# Substitutions in a helical minibinder against a putative polyhydroxyalkanoic acid system protein

A phenylalanine on one of the target's helices was the landmark of this site, an aromatic ring next to a glutamate. Around it lay a hydrophobic stretch of leucine, isoleucine and methionine, bordered by charged side chains. The target was a putative polyhydroxyalkanoic acid system protein from Candidatus Accumulibacter, possibly just one domain of it. All structures and binding effects described here were predicted by evaluating modelled interfaces, and none was measured.

Target sequence: MSDISIRRQHGKTRAEARASAEHMASELQDEFDLDYVWDGDVMTFKRPGIVGELVLDKQEVTLDISLGLMLFALKPTIEREAHRFFDENFPA

Starting sequence of the 82-residue minibinder: SPLSPADRVILRGVLALFEEDKDELEAQVRFMRRLRRRLEAREGRSGEDEELIRELGRLARETEEEAREIENDIRRGRRRLR

Predicted complex (target, then binder):
Amino acid sequence: MSDISIRRQHGKTRAEARASAEHMASELQDEFDLDYVWDGDVMTFKRPGIVGELVLDKQEVTLDISLGLMLFALKPTIEREAHRFFDENFPA
Amino acid sequence: SPLSPADRVILRGVLALFEEDKDELEAQVRFMRRLRRRLEAREGRSGEDEELIRELGRLARETEEEAREIENDIRRGRRRLR
């Protein structure tokens, strides 16, 4: 069970959705040192205290994040910022 | 007093765990400070954003202090092994 879960209808082609997710992942890597790898349409990402998964589907994108104990205290802040960042890269 | 061979093995294991704890704390300090910087760069910051900026600063400093305390314990333990 993840601590933060965001689901969004993306309305994009597969290529567009992949490009948006890649842009998001690259920015997170640059800013927060989140390492990521793709396996098909599933991206996993991690850093100390954060593990997550983004899944691209034909109509939907899903983001799930699990927080270590120390960062869990910041869950509301991280969730709010995750929603904002997600909206920037997958606008409704 | 000198450490037995068994005590040396135990101490090395404990120090390895302390190293992992210190590294985790330092990573979280970096995360908190980068998150704070992101909030600081936002135009049209709310009062809630300003409160979070202050809170992240406080937490980062407290966490950094904890990391320093662990570092001191590691140094002390390593001297005991020499």

That phenylalanine was target F32, and the binder's first helix ran across it, presenting F31, R34, L35 and R38. Farther along, binder A27 and Q28 hydrogen-bonded to the target's R47–P48 segment. From the second helix, binder L52 and L56 rested on target T77 and L74. Each candidate carried one binder substitution and was compared with the template, meaning the best design up to that point.

## R34A

R34A was predicted to be beneficial. The arginine had packed on target F32, hydrogen-bonded to the backbone of target E31 and formed a salt bridge with target D33. Alanine kept only the F32 contact. Exposed polar interactions may barely repay the cost of desolvating and ordering a long side chain, so a small, helix-favoring residue plausibly suited this spot better. This candidate became the template.

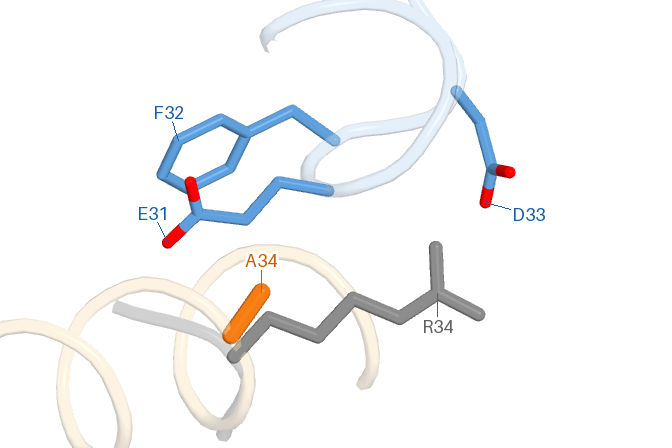
R34A beside target E31, F32 and D33, with the old side chain in gray, the new one in orange and the target's residues in blue. Each close-up shows one of several predicted models, with close polar atoms joined by dashes; some don't hold up in repeat predictions, and the text doesn't count them.

## L35A

With L35A, the modelled interaction got much weaker. Leucine had reached across target F32, T77 and E81, whereas the alanine candidate could not be placed reliably on the target. A methyl group probably left too much of that space empty.

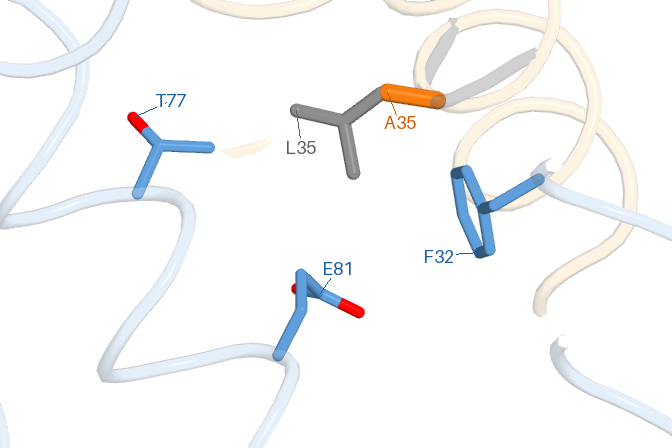
L35A laid onto the earlier design's pose, with target F32, T77 and E81.

## E48W

E48W was predicted to be neutral. The glutamate, on the second helix, had only grazed target R80, and tryptophan found no lasting partner. Neighboring binder D49 lost both a salt bridge with target R84 and an unfavorable approach to target E81, changes that may have offset each other. The template was kept.

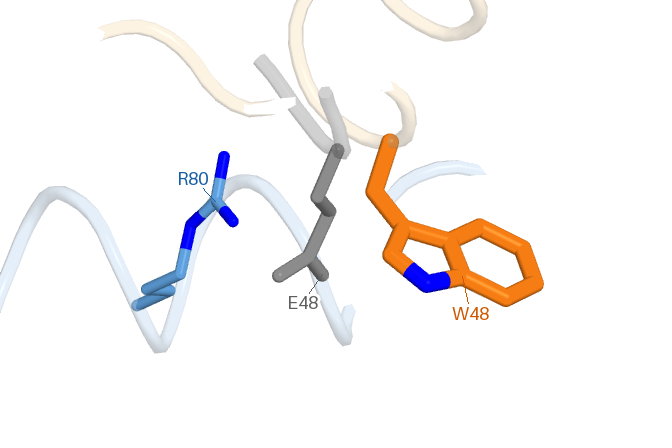
E48W near target R80.

## L39Q

L39Q underperformed badly in silico. Leucine had packed against target E81, and with glutamine no dependable binding arrangement emerged. A glutamate has a nonpolar stem beneath its carboxylate, and the result suggested that this surface was better covered by a hydrocarbon than by an amide.

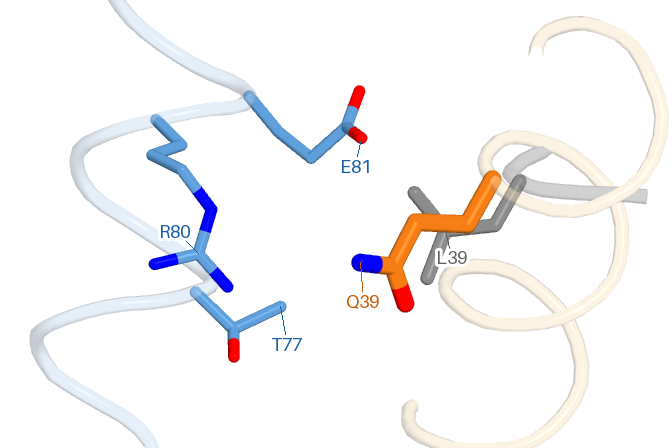
L39Q with target T77, R80 and E81.

## L39I

L39I was predicted to improve binding. Isoleucine packed on target E81 just as leucine had, so the contacts alone did not explain the gain. It preserved the hydrophobic character that glutamine lacked, and its different branching may have fitted more closely. The template now carried R34A+L39I.

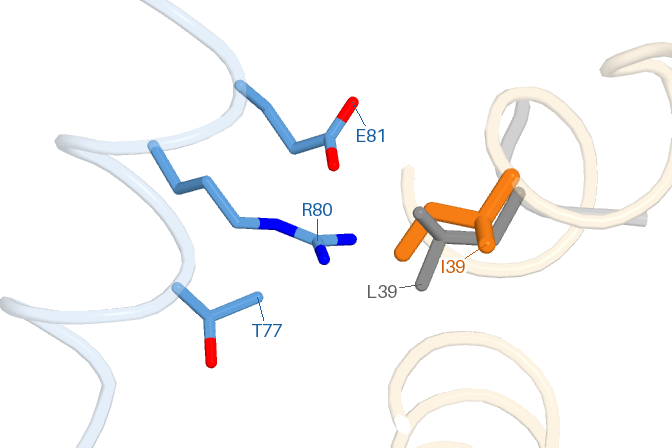
L39I with target T77, R80 and E81.

## L35K

L35K was predicted to be severely damaging. The leucine's packing on target F32 and E81 gave way to an uncertain placement of the binder. Lysine might have seemed a natural partner for E81, but it probably put a charge where branched, nonpolar bulk was needed, a reading that also fitted the alanine result.

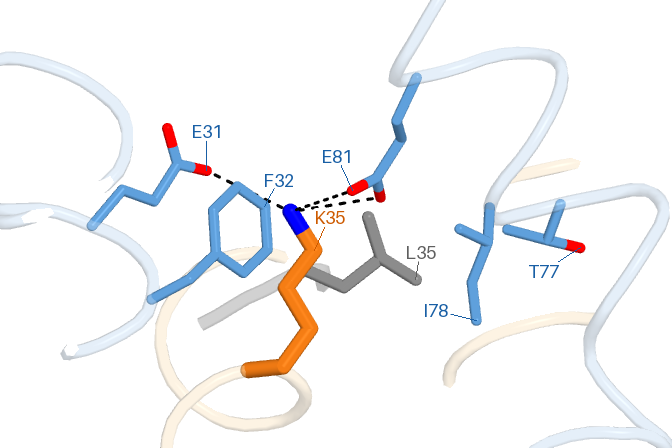
L35K among target E31, F32, T77, I78 and E81.

## E24S

The modelled interaction got weaker with E24S. Glutamate had brushed target P48, G49 and M70, while serine made no persistent contact, and the distant salt bridge from binder D49 to target R84 also disappeared. Such faint contacts offered only a partial explanation, though serine's lower helix propensity may have contributed. The glutamate stayed.

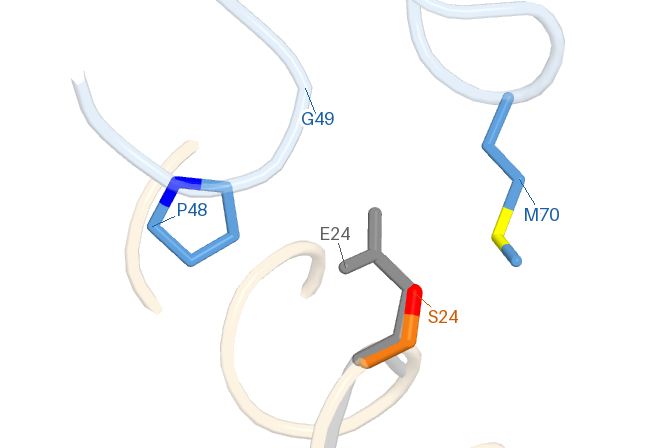
E24S near target P48, G49 and M70.

## F31Q

F31Q was predicted to impair binding sharply. The binder's phenylalanine had nestled among target F32, R47, I50, L71 and I78, tying the target's strands and helices into one contact surface. The glutamine candidate had no well-defined position on the target. A smaller, polar side chain presumably could neither fill this largely hydrophobic hollow nor satisfy its hydrogen bonds there.

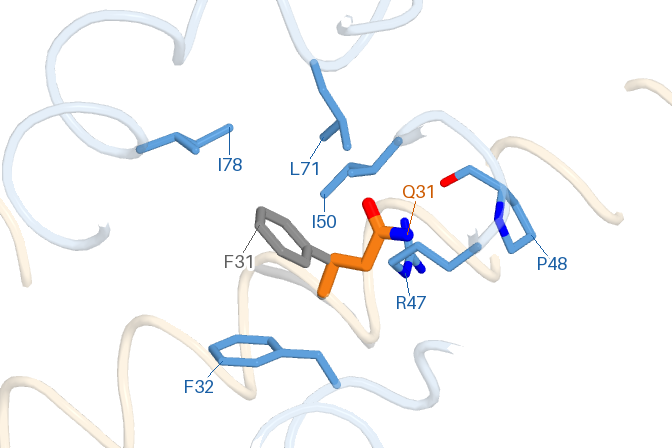
F31Q laid onto the earlier design's pose, with target F32, R47, P48, I50, L71 and I78.

## E48D

E48D was predicted to be tolerated, with no real gain. In the current template, the glutamate packed on target R80 and formed a salt bridge with it. The shorter aspartate did not hold that contact, which implied that the ion pair contributed little. The substitution was not carried forward.

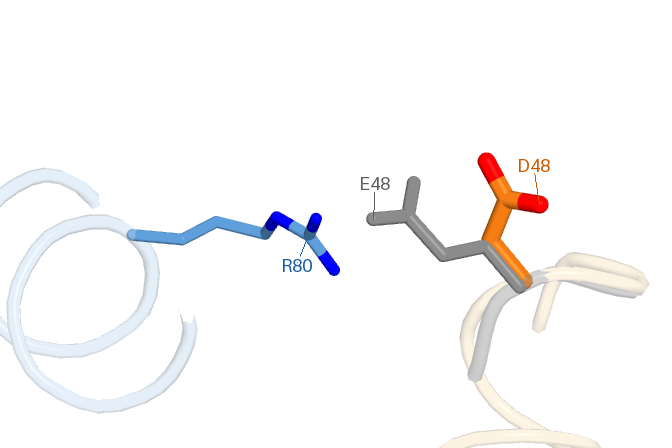
E48D near target R80.

## L56I

L56I underperformed the template in silico. Both side chains packed on target L74, but the first helix's contacts changed. Binder Q28 lost its hydrogen bonds to target R47 and the P48 backbone, binder L25 left target M70, and binder R30 approached the like charge of target R47. New packing of binder Q28 on target G49 and binder M32 on target L71 apparently did not compensate. Branching nearer the backbone may have shifted how the helices sat.

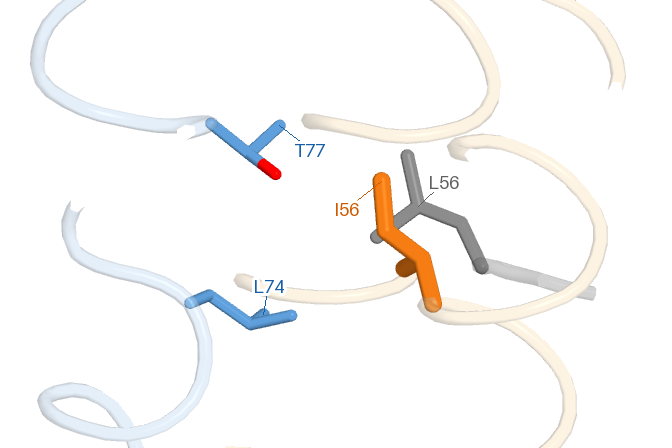
L56I with target L74 and T77.

## E48Q

E48Q left the modelled interaction essentially unchanged. Glutamine only skimmed target R80, giving up the glutamate's salt bridge, and binder D49 lost its own with target R84. This edge of the interface again seemed forgiving, and the template stood.

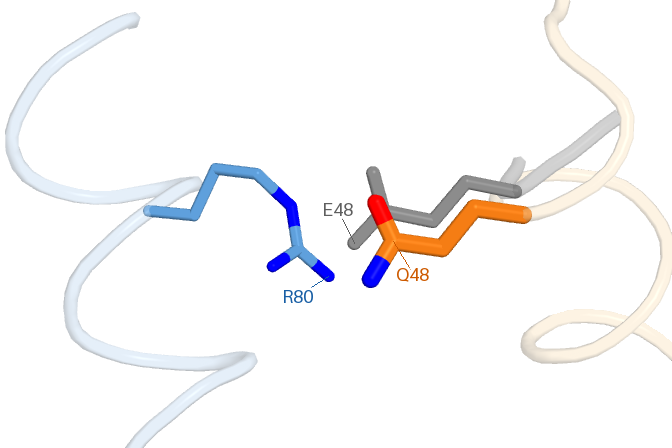
E48Q near target R80.

## R38K

R38K was predicted to be deleterious. Arginine had packed on target E31, F32 and F85 while forming salt bridges with E31 and E88. Lysine retained the E31 salt bridge and the F32 contact but no longer reached F85 or E88. Positive charge alone was apparently insufficient without the length and flat face of arginine.

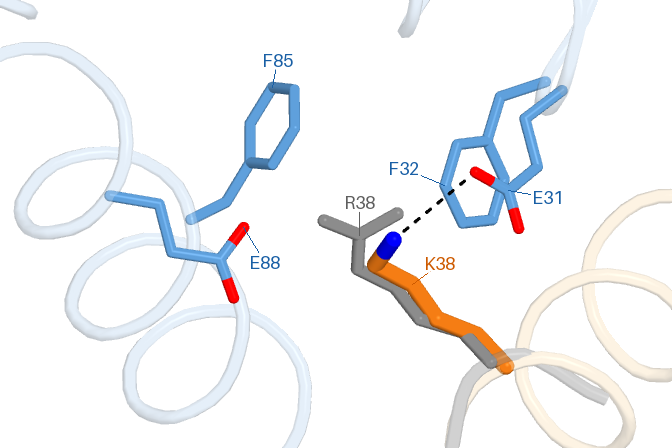
R38K with target E31, F32, F85 and E88.

## R38F

R38F performed about as well as the template in silico. Phenylalanine gave up the salt bridges but still packed on target F32 and F85. Set beside lysine, this suggested that covering both rings with a planar group mattered more than charge, although better aromatic packing may also have replaced the lost ion pairs. Arginine was retained.

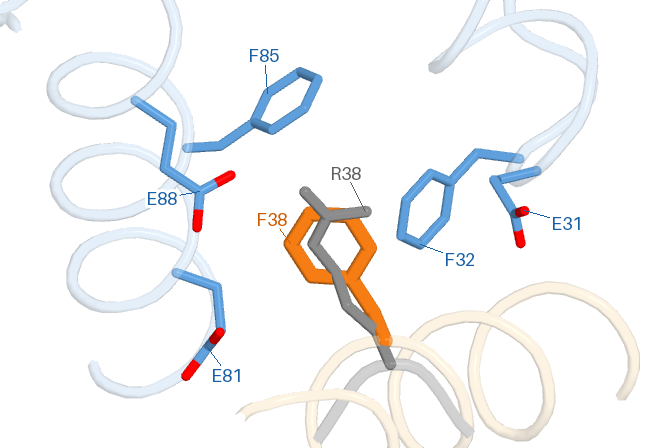
R38F with target E31, F32, E81, F85 and E88.

## E48R

E48R was predicted to be neutral. The glutamate's packing and salt bridge with target R80 dwindled to a glancing contact. Even reversing the charge carried no evident cost, probably because an exposed side chain here could turn toward solvent. The template was unchanged.

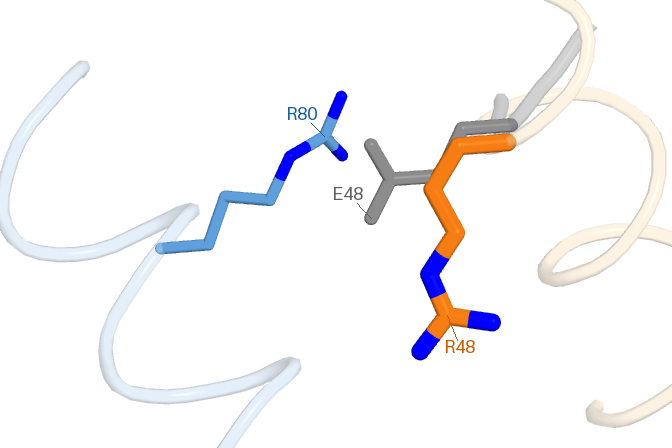
E48R near target R80.

## A34V

A34V was predicted to be strongly deleterious. Valine kept alanine's contact with target F32 and added one with target E31, so no lost contact accounted for the drop. Its branching may have crowded the target close to the binder's backbone, where even arginine is slim, or destabilized the helix. Alanine remained.

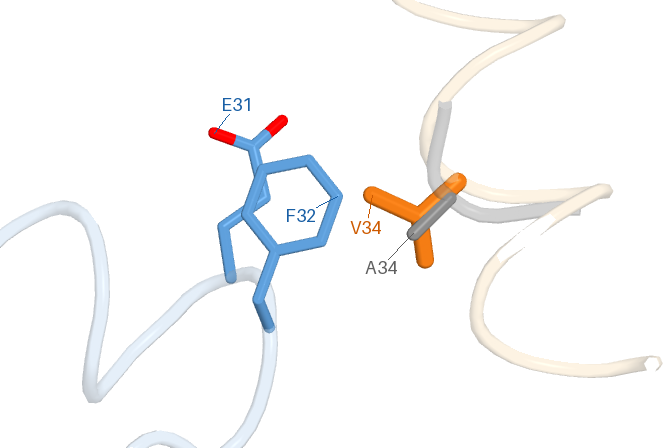
A34V against target E31 and F32.

## L52A

L52A outperformed the template in silico. Leucine had packed on target T77, whereas alanine made only light contact with T77 and R80. Binder L59 now reached target L74, and binder R42 moved away from the like charge of target R80, although binder D49 lost its salt bridge with R80. Removing bulk may have let the second helix settle more favorably. This candidate became the template.

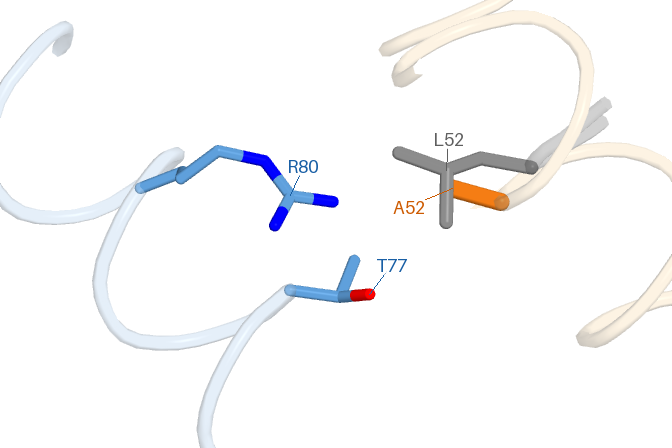
L52A near target T77 and R80.

## E66Y

E66Y was predicted to impair binding. Neither glutamate nor tyrosine engaged the target consistently, so the effect appeared indirect. As with L56I, binder Q28 lost its hydrogen bonds to target R47 and the P48 backbone, and binder R30 approached R47. Added packing of binder M32 on target L71 and binder E55 on target L74 did not make up the difference, and the substitution was dropped.

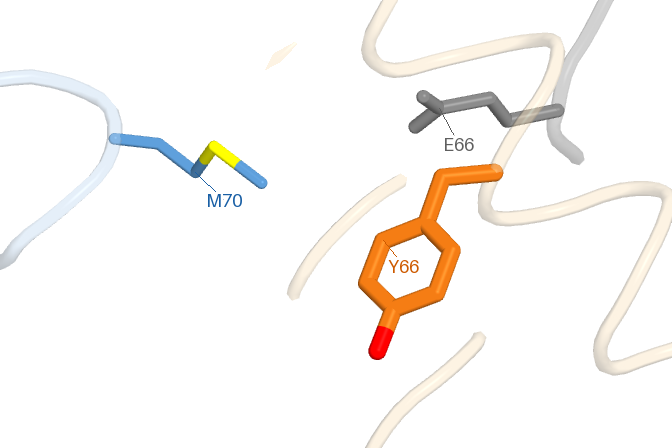
E66Y with target M70.

## The final design

The best design overall carried R34A+L39I+L52A. It was predicted to bind far better than the starting design, and its interface was modelled with confidence.

Final sequence: SPLSPADRVILRGVLALFEEDKDELEAQVRFMRALRRRIEAREGRSGEDEEAIRELGRLARETEEEAREIENDIRRGRRRLR

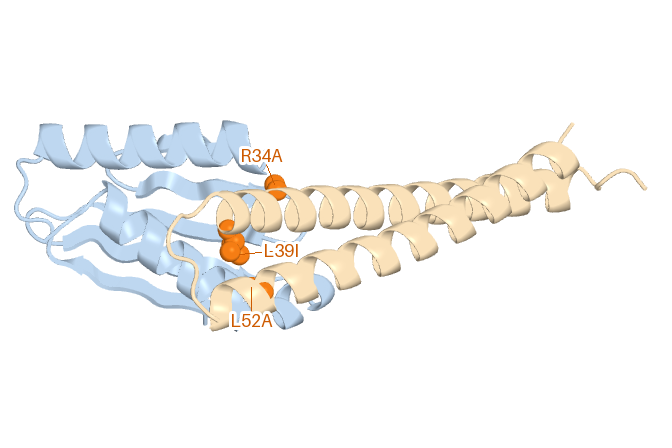
The whole final complex, with the target in pale blue, the binder in pale orange and the side chains that differ from the start as orange spheres.

## What this target wants from a binder

The predictions favored a nonpolar core on the binder's first helix: phenylalanine at 31 in the hollow around target F32, I50, L71 and I78, leucine at 35 across target F32 and E81, and isoleucine at 39 against E81. Polar replacements at these positions, or truncation at 35, were heavily penalized. Position 38 suited a large, flat side chain, arginine or phenylalanine, that covered target F32 and F85, while lysine fell short.

Elsewhere the predictions favored restraint. Alanine was preferred at binder positions 34 and 52, and valine at 34 was particularly costly. Leucine suited position 56 over target L74 better than isoleucine did. Glutamate was preferred to serine at 24 and to tyrosine at 66, while position 48 accepted every residue tried without gain.

Finally, the models favored preserving the hydrogen bonds from binder Q28 to target R47 and P48 and keeping binder R30 away from R47, though these features were never varied directly. Peripheral salt bridges were often dispensable, and additional contacts were no assurance of stronger predicted binding.